# Side-chain substitutions in a minibinder for acyl carrier protein

The target is acyl carrier protein from Pseudomonas.

Target sequence: MDKADISSRIKEIIANKVGVPEGDVSEKSRFIDDLGADSLDLVELMMAVEDEFETVITDDEAESIKTVGQAIDLIFTKAR

Starting binder: PPPAGNHTPAERAEADHLFFRLLWRAPKLLQEIKRAGGGASDETVREFAESVRQLRSIVERFGDNEALRRTFRKLRERIAQ

The two are predicted to dock like this:
Amino acid sequence: MDKADISSRIKEIIANKVGVPEGDVSEKSRFIDDLGADSLDLVELMMAVEDEFETVITDDEAESIKTVGQAIDLIFTKAR
Amino acid sequence: PPPAGNHTPAERAEADHLFFRLLWRAPKLLQEIKRAGGGASDETVREFAESVRQLRSIVERFGDNEALRRTFRKLRERIAQ
């Protein structure tokens, strides 16, 4: 699974959850500051990401994620 | 009554961290309960209730933190459907 595929799938999940067009989601987008998510939205997004990629994200990892790119990088690391 | 306004920055940071840990756990437990359609174990239901109780306690202790209150209210809305 390559990073571009991971990026596309994660951006789709985010766009659906926060209600923005997928094209408005970039790797530099900050979940809270840019996309209007609160901590509960972030938790629910990460749960959806866990389900999509059949992986486990720890609470420490989830707490460290501030941007879309960080979420993509985390999943790419776990897929290796 | 919340002891708002007399917390140190370190105490507030610890509360934010604990709140996030509970917030990571509680929605997962809620999802499990909803997927089980009444068949969730007593342990799962008890852990969920305890998580919600602890989240409320933090919100009450740090009553001047509007972000915690807003987030907890949103979780309660999720619980109610």

All structures and binding effects described here are predicted by computation, and none has been measured in a laboratory.

## 1. R76Q

The R76Q mutant is expected to be a stronger binder than the starting design. Position 76 lies in the binder's third helix, where neither arginine nor glutamine makes steady contact with the target, so the contacts do not explain the gain. This mutant becomes the template, the best design so far and the basis for further substitutions.

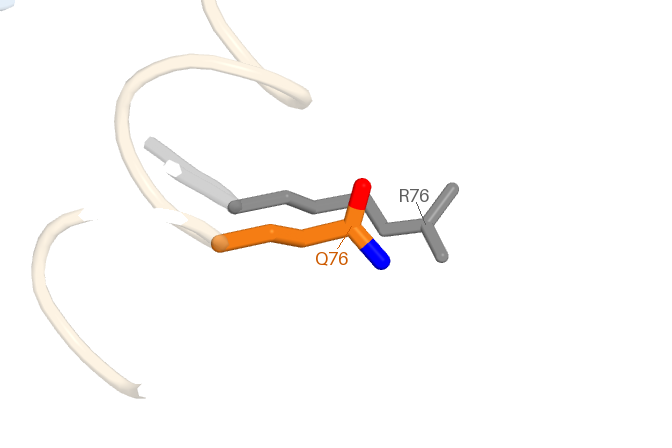
R76Q, with the old side chain gray and the new one orange; target residues, blue in these close-ups, are too distant to appear. Only one of the repeated predictions is pictured each time, with dashes for its possible hydrogen bonds; the text counts only contacts that most of the models share.

## 2. R21I, K28R and Q31F

Together, R21I, K28R and Q31F are predicted to be damaging, and the template is kept. All lie in the binder's first helix. Ile21 trades a salt bridge to target Asp59 for simple packing, while Arg28 preserves the lysine's contacts with target Met47 and Glu50. Phe31 only grazes Met47, against which glutamine packed. Either lost interaction could contribute, but their effects cannot be separated.

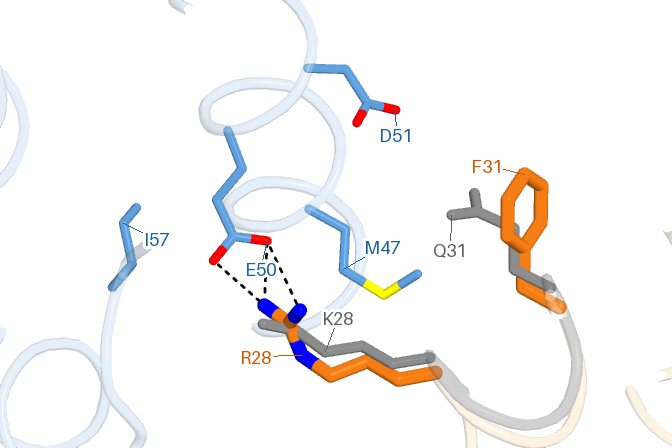
K28R and Q31F beside target Met47, Glu50, Asp51 and Ile57.

## 3. F48H

F48H is predicted to be tolerated, with essentially no change in binding. Neither the phenylalanine nor the more polar histidine engages the target steadily from this site in the binder's second helix. The substitution is not carried forward.

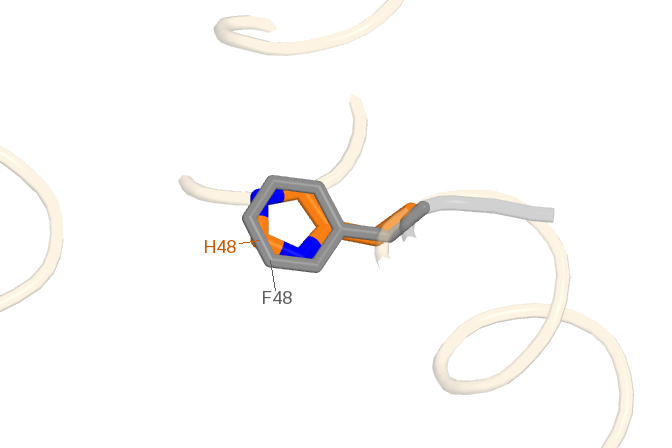
F48H, with no target residue near enough to draw.

## 4. Q31R

With Q31R, the design is expected to be a stronger binder. Arginine retains the glutamine's packing on target Met47 and adds a salt bridge to target Asp51, although binder Pro27 loses contact with target Leu40. Arginine seems well suited to a place where nonpolar and acidic surfaces meet: its hydrocarbon stem can lie against the methionine while its charged tip reaches the carboxylate. Q31R enters the template.

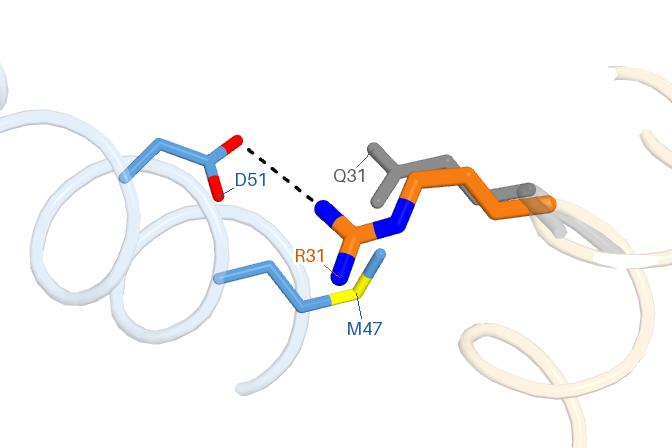
Q31R with target Met47 and Asp51.

## 5. T71V

Predicted binding is about the same after T71V. In the binder's third helix, threonine packs on target Leu40, whereas the similarly sized valine rests against target Asp38, as binder Lys74 now does too. The contacts shift without evident benefit, and the template keeps Thr71.

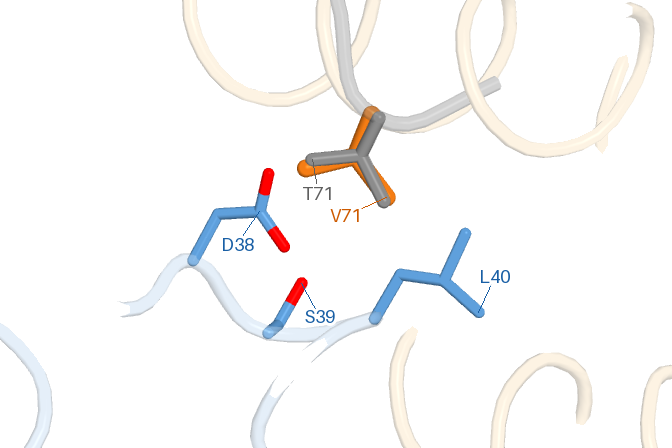
T71V near target Asp38, Ser39 and Leu40.

## 6. L23F

The L23F mutant is expected to be a much weaker binder. In the template, Leu23 of the first helix fits against target Ser39, Leu40 and Val43. With phenylalanine, no reliable bound arrangement emerges. Both side chains are hydrophobic, which suggests that shape matters and that the larger, rigid ring fits poorly. Leu23 stays.

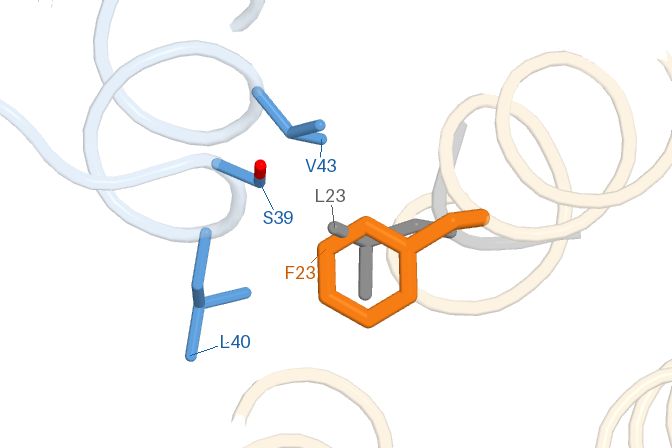
L23F beside target Ser39, Leu40 and Val43.

## 7. F20L

F20L is predicted to be severely damaging. Binder Phe20, in the first helix, packs on target Ala62 and Glu63, but leucine makes only a glancing contact with target Ser39. Nearby, binder Trp24 gains a hydrogen bond to target Asp59 and leaves Thr58, while binder Lys74 exchanges packing on target Leu40 for Asp38. Even a new salt bridge from binder Arg35 to target Asp51 does not compensate. The broad aromatic ring probably covers a surface that leucine cannot, and the template retains it.

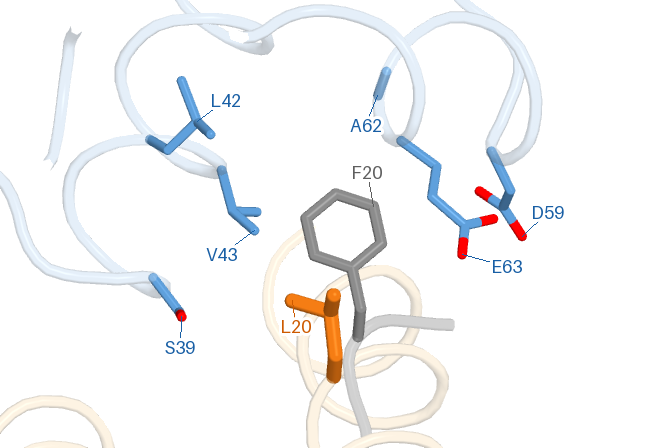
F20L among target Ser39, Leu42, Val43, Asp59, Ala62 and Glu63.

## 8. F20L, R35K and R78Q

Combining F20L with R35K and R78Q also gives what is expected to be a far weaker binder. Leu20 reaches target Glu63 but not Ala62, and Lys35 loses the arginine's marginal contact with target Asp51. In the third helix, Gln78 removes a positive charge from beside target Lys17, but reduces the salt bridge with target Glu44 to a hydrogen bond. F20L alone could account for the decline, so little can be concluded about its companions. None is adopted.

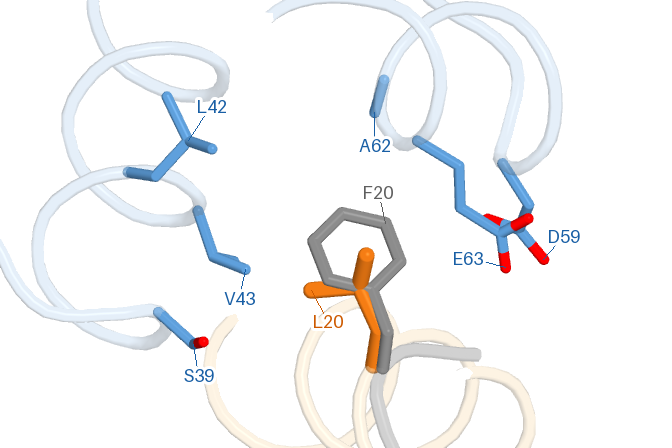
F20L in the combined mutant, with target Ser39, Val43, Ala62 and Glu63 among the residues drawn.

## 9. H17E, L23E and R31N

The set H17E, L23E and R31N is predicted to be highly damaging and is discarded. No dependable complex is obtained, so only the template's contacts offer clues. Binder His17 packs against and hydrogen-bonds to target Glu63, which a glutamate might repel. Glu23 would put charge against nonpolar target Leu40 and Val43, and the short, neutral Asn31 cannot form a salt bridge to target Asp51. Any of these could be responsible.

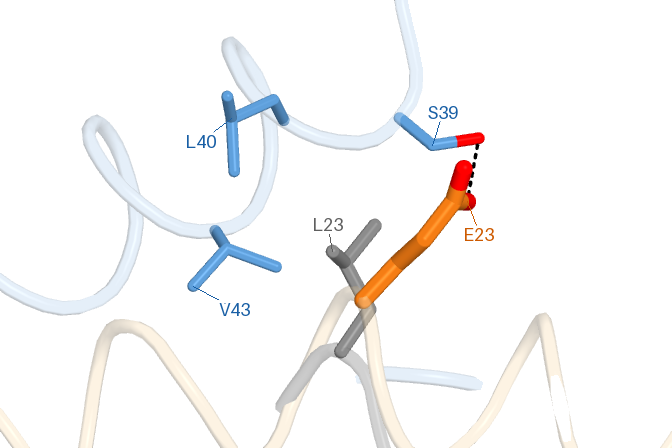
L23E with target Ser39, Leu40 and Val43.

## 10. G63P

G63P leaves predicted binding essentially unchanged. Proline restricts the backbone far more than glycine does, but this binder loop position has no lasting contact with the target in either form. The template is unaltered.

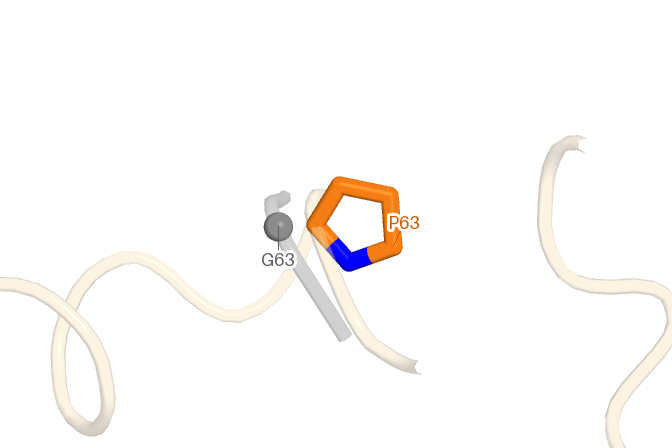
G63P, with no target residue in drawing range.

## 11. P27S

P27S is predicted to be advantageous and joins the template. Binder Pro27 packs on target Val43, whereas serine lies against target Met47. Its neighbors also make new contacts: binder Trp24 packs on target Met47 and Glu50, and binder Arg31 hydrogen-bonds to the Met47 backbone. Proline lacks the amide hydrogen needed for regular helical bonding, so its removal may let the first helix settle more closely onto the target.

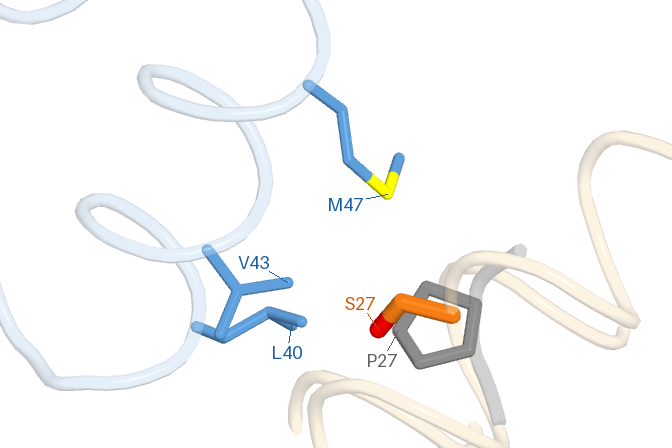
P27S near target Leu40, Val43 and Met47.

## 12. F20K, R31A and K74E

A mutant carrying F20K, R31A and K74E is expected to be a much weaker binder, and the template stands. Lys20 gives up the ring's packing on target Val43 and Ala62 and brings positive charge close to target Lys66. Ala31 scarcely reaches target Met47 and loses the backbone hydrogen bond and the salt bridges to target Glu50 and Asp51. Glu74 replaces salt bridges to target Asp38 and Asp41 with a like charge beside Asp38. Each change looks unfavorable, though their shares are unknown.

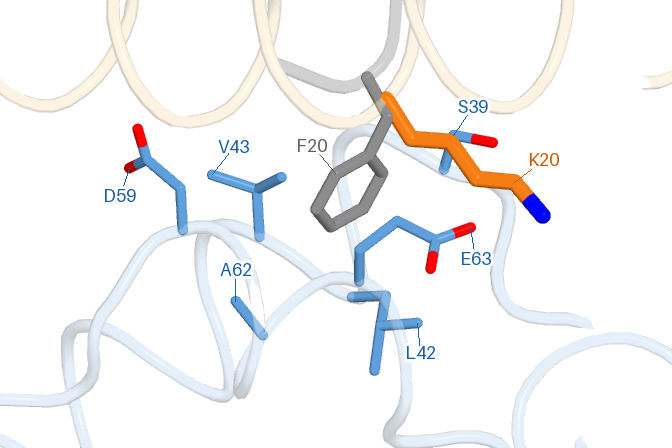
F20K among target Ser39, Leu42, Val43, Asp59, Ala62 and Glu63.

## 13. R21I, E32R and T71V

R21I, E32R and T71V together are predicted to be advantageous, and all pass into the template. Ile21 packs on target Glu63 in place of the arginine's salt bridge to Asp59, and Val71 again shifts from target Leu40 to Asp38. Position 32, in the first helix, has no steady target contact before or after, although removing an acid may suit this acidic target.

Binder Phe20 now also reaches target Leu42 and Met46, and binder Trp24 exchanges contact with target Thr58 for a hydrogen bond to Asp59. Better seating of these rings may explain the gain, but no single substitution can be credited. T71V alone was neutral in an earlier template, and R21I was part of a set predicted to be damaging.

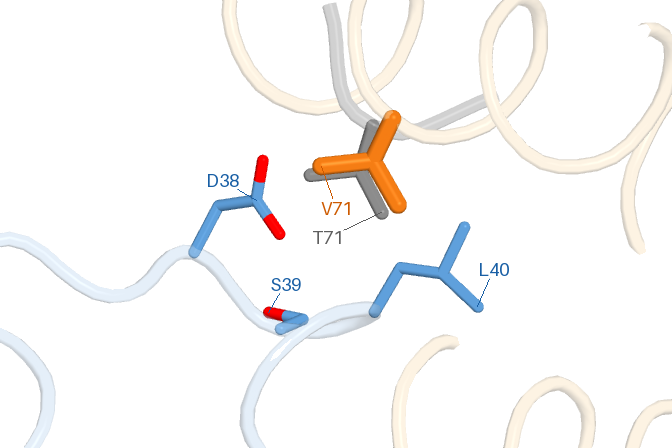
T71V in the combined mutant, beside target Asp38, Ser39 and Leu40.

## 14. I21K, S27G and R31I

Introducing I21K, S27G and R31I is predicted to be very damaging. The mutant has no trustworthy docked structure and is set aside. In the template, Ile21 packs on target Glu63 and Ser27 on target Met47, while Arg31 joins Met47, Glu50 and Asp51. Isoleucine cannot supply the arginine's polar bonds, and glycine may loosen the helix, but the cause remains unresolved.

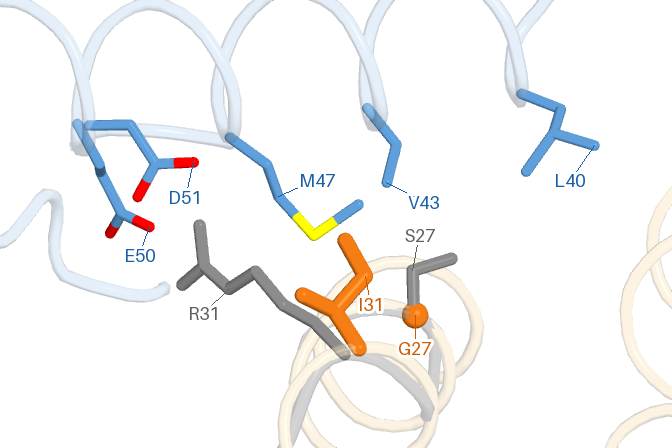
R31I and S27G, with the mutant overlaid on the template's pose, near target Leu40, Val43, Met47, Glu50 and Asp51.

## 15. V71H

V71H yields what is expected to be a far weaker binder. Histidine keeps the valine's contact with target Asp38 and adds one with Ser39, but binder Lys74 loses its packing on Asp38 and its salt bridge to target Asp41. Binder Arg78 also moves away from the like charge of target Lys17. Since threonine and valine both fit, the bulkier ring may be displacing the third helix. Val71 is retained.

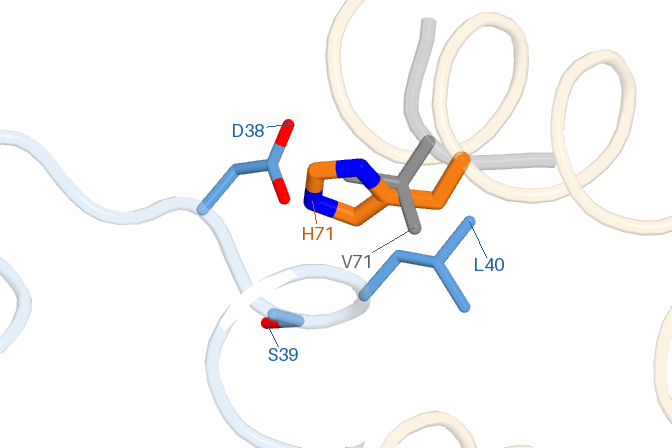
V71H against target Asp38, Ser39 and Leu40.

## 16. R70N

R70N is predicted to be tolerated, with no clear gain or loss. Neither side chain holds a steady contact with the target from this third-helix position, although the adjacent binder Val71 now touches target Ser39. The template keeps Arg70.

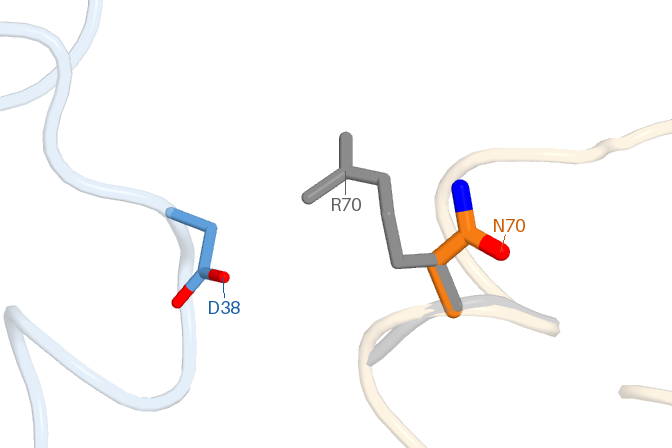
R70N near target Asp38.

## 17. K74R

The K74R mutant is expected to bind about as well as the template and is not adopted. Arginine preserves the lysine's salt bridges to target Asp38 and Asp41 and its packing on Leu40. Packing on Asp38 is lost, while binder Val71 gains contact with target Ser39. Either long, positively charged side chain appears to serve here.

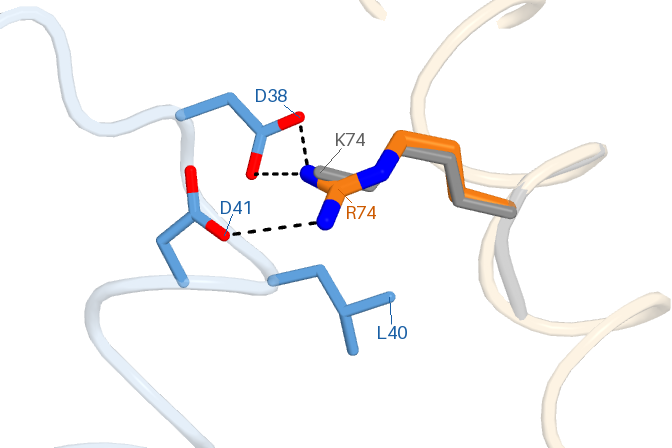
K74R with target Asp38, Leu40 and Asp41.

## What the predictions favor

The best design is mutant 13, which carries R21I, P27S, Q31R, E32R, T71V and R76Q. It is expected to be a much stronger binder than the starting design, and its interface is modelled with confidence.

Final binder: PPPAGNHTPAERAEADHLFFILLWRASKLLRRIKRAGGGASDETVREFAESVRQLRSIVERFGDNEALRRVFRKLQERIAQ

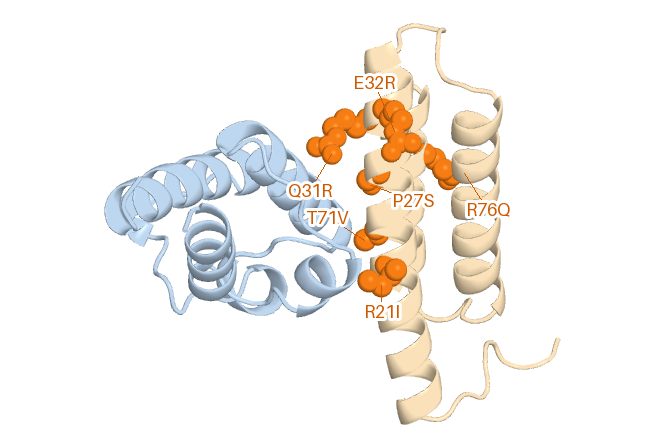
The final complex, with the target pale blue, the binder pale orange and side chains that differ from the start as orange spheres.

The predictions favor a closely fitted hydrophobic center on the binder's first helix. Phe20 covers target Leu42, Val43, Met46, Ala62 and Glu63, and Leu23 meets target Ser39, Leu40 and Val43. Trp24, which was never varied, spans target Val43, Met46, Met47, Ile57 and Ala62 and hydrogen-bonds to Asp59. At binder position 27, serine is preferred to proline.

Around this center, the target's acidic residues favor positive or hydrogen-bonding partners. Binder Arg31 packs on target Met47 while pairing with Glu50 and Asp51, and lysine or arginine at binder position 74 pairs with target Asp38 and Asp41. In the final model, binder His17 meets target Glu63, Arg25 and Lys28 meet Asp59, Arg35 meets Asp51, and Arg78 meets Glu44, though none was tested alone. Binder position 71 suits a compact residue such as valine or threonine.

The clearest things to avoid in the binder are leucine in place of the ring at position 20, phenylalanine at 23 and histidine at 71. Acids at 17, 23 or 74, and loss of Arg31, also accompany much weaker predicted binding, although that evidence comes only from combined substitutions.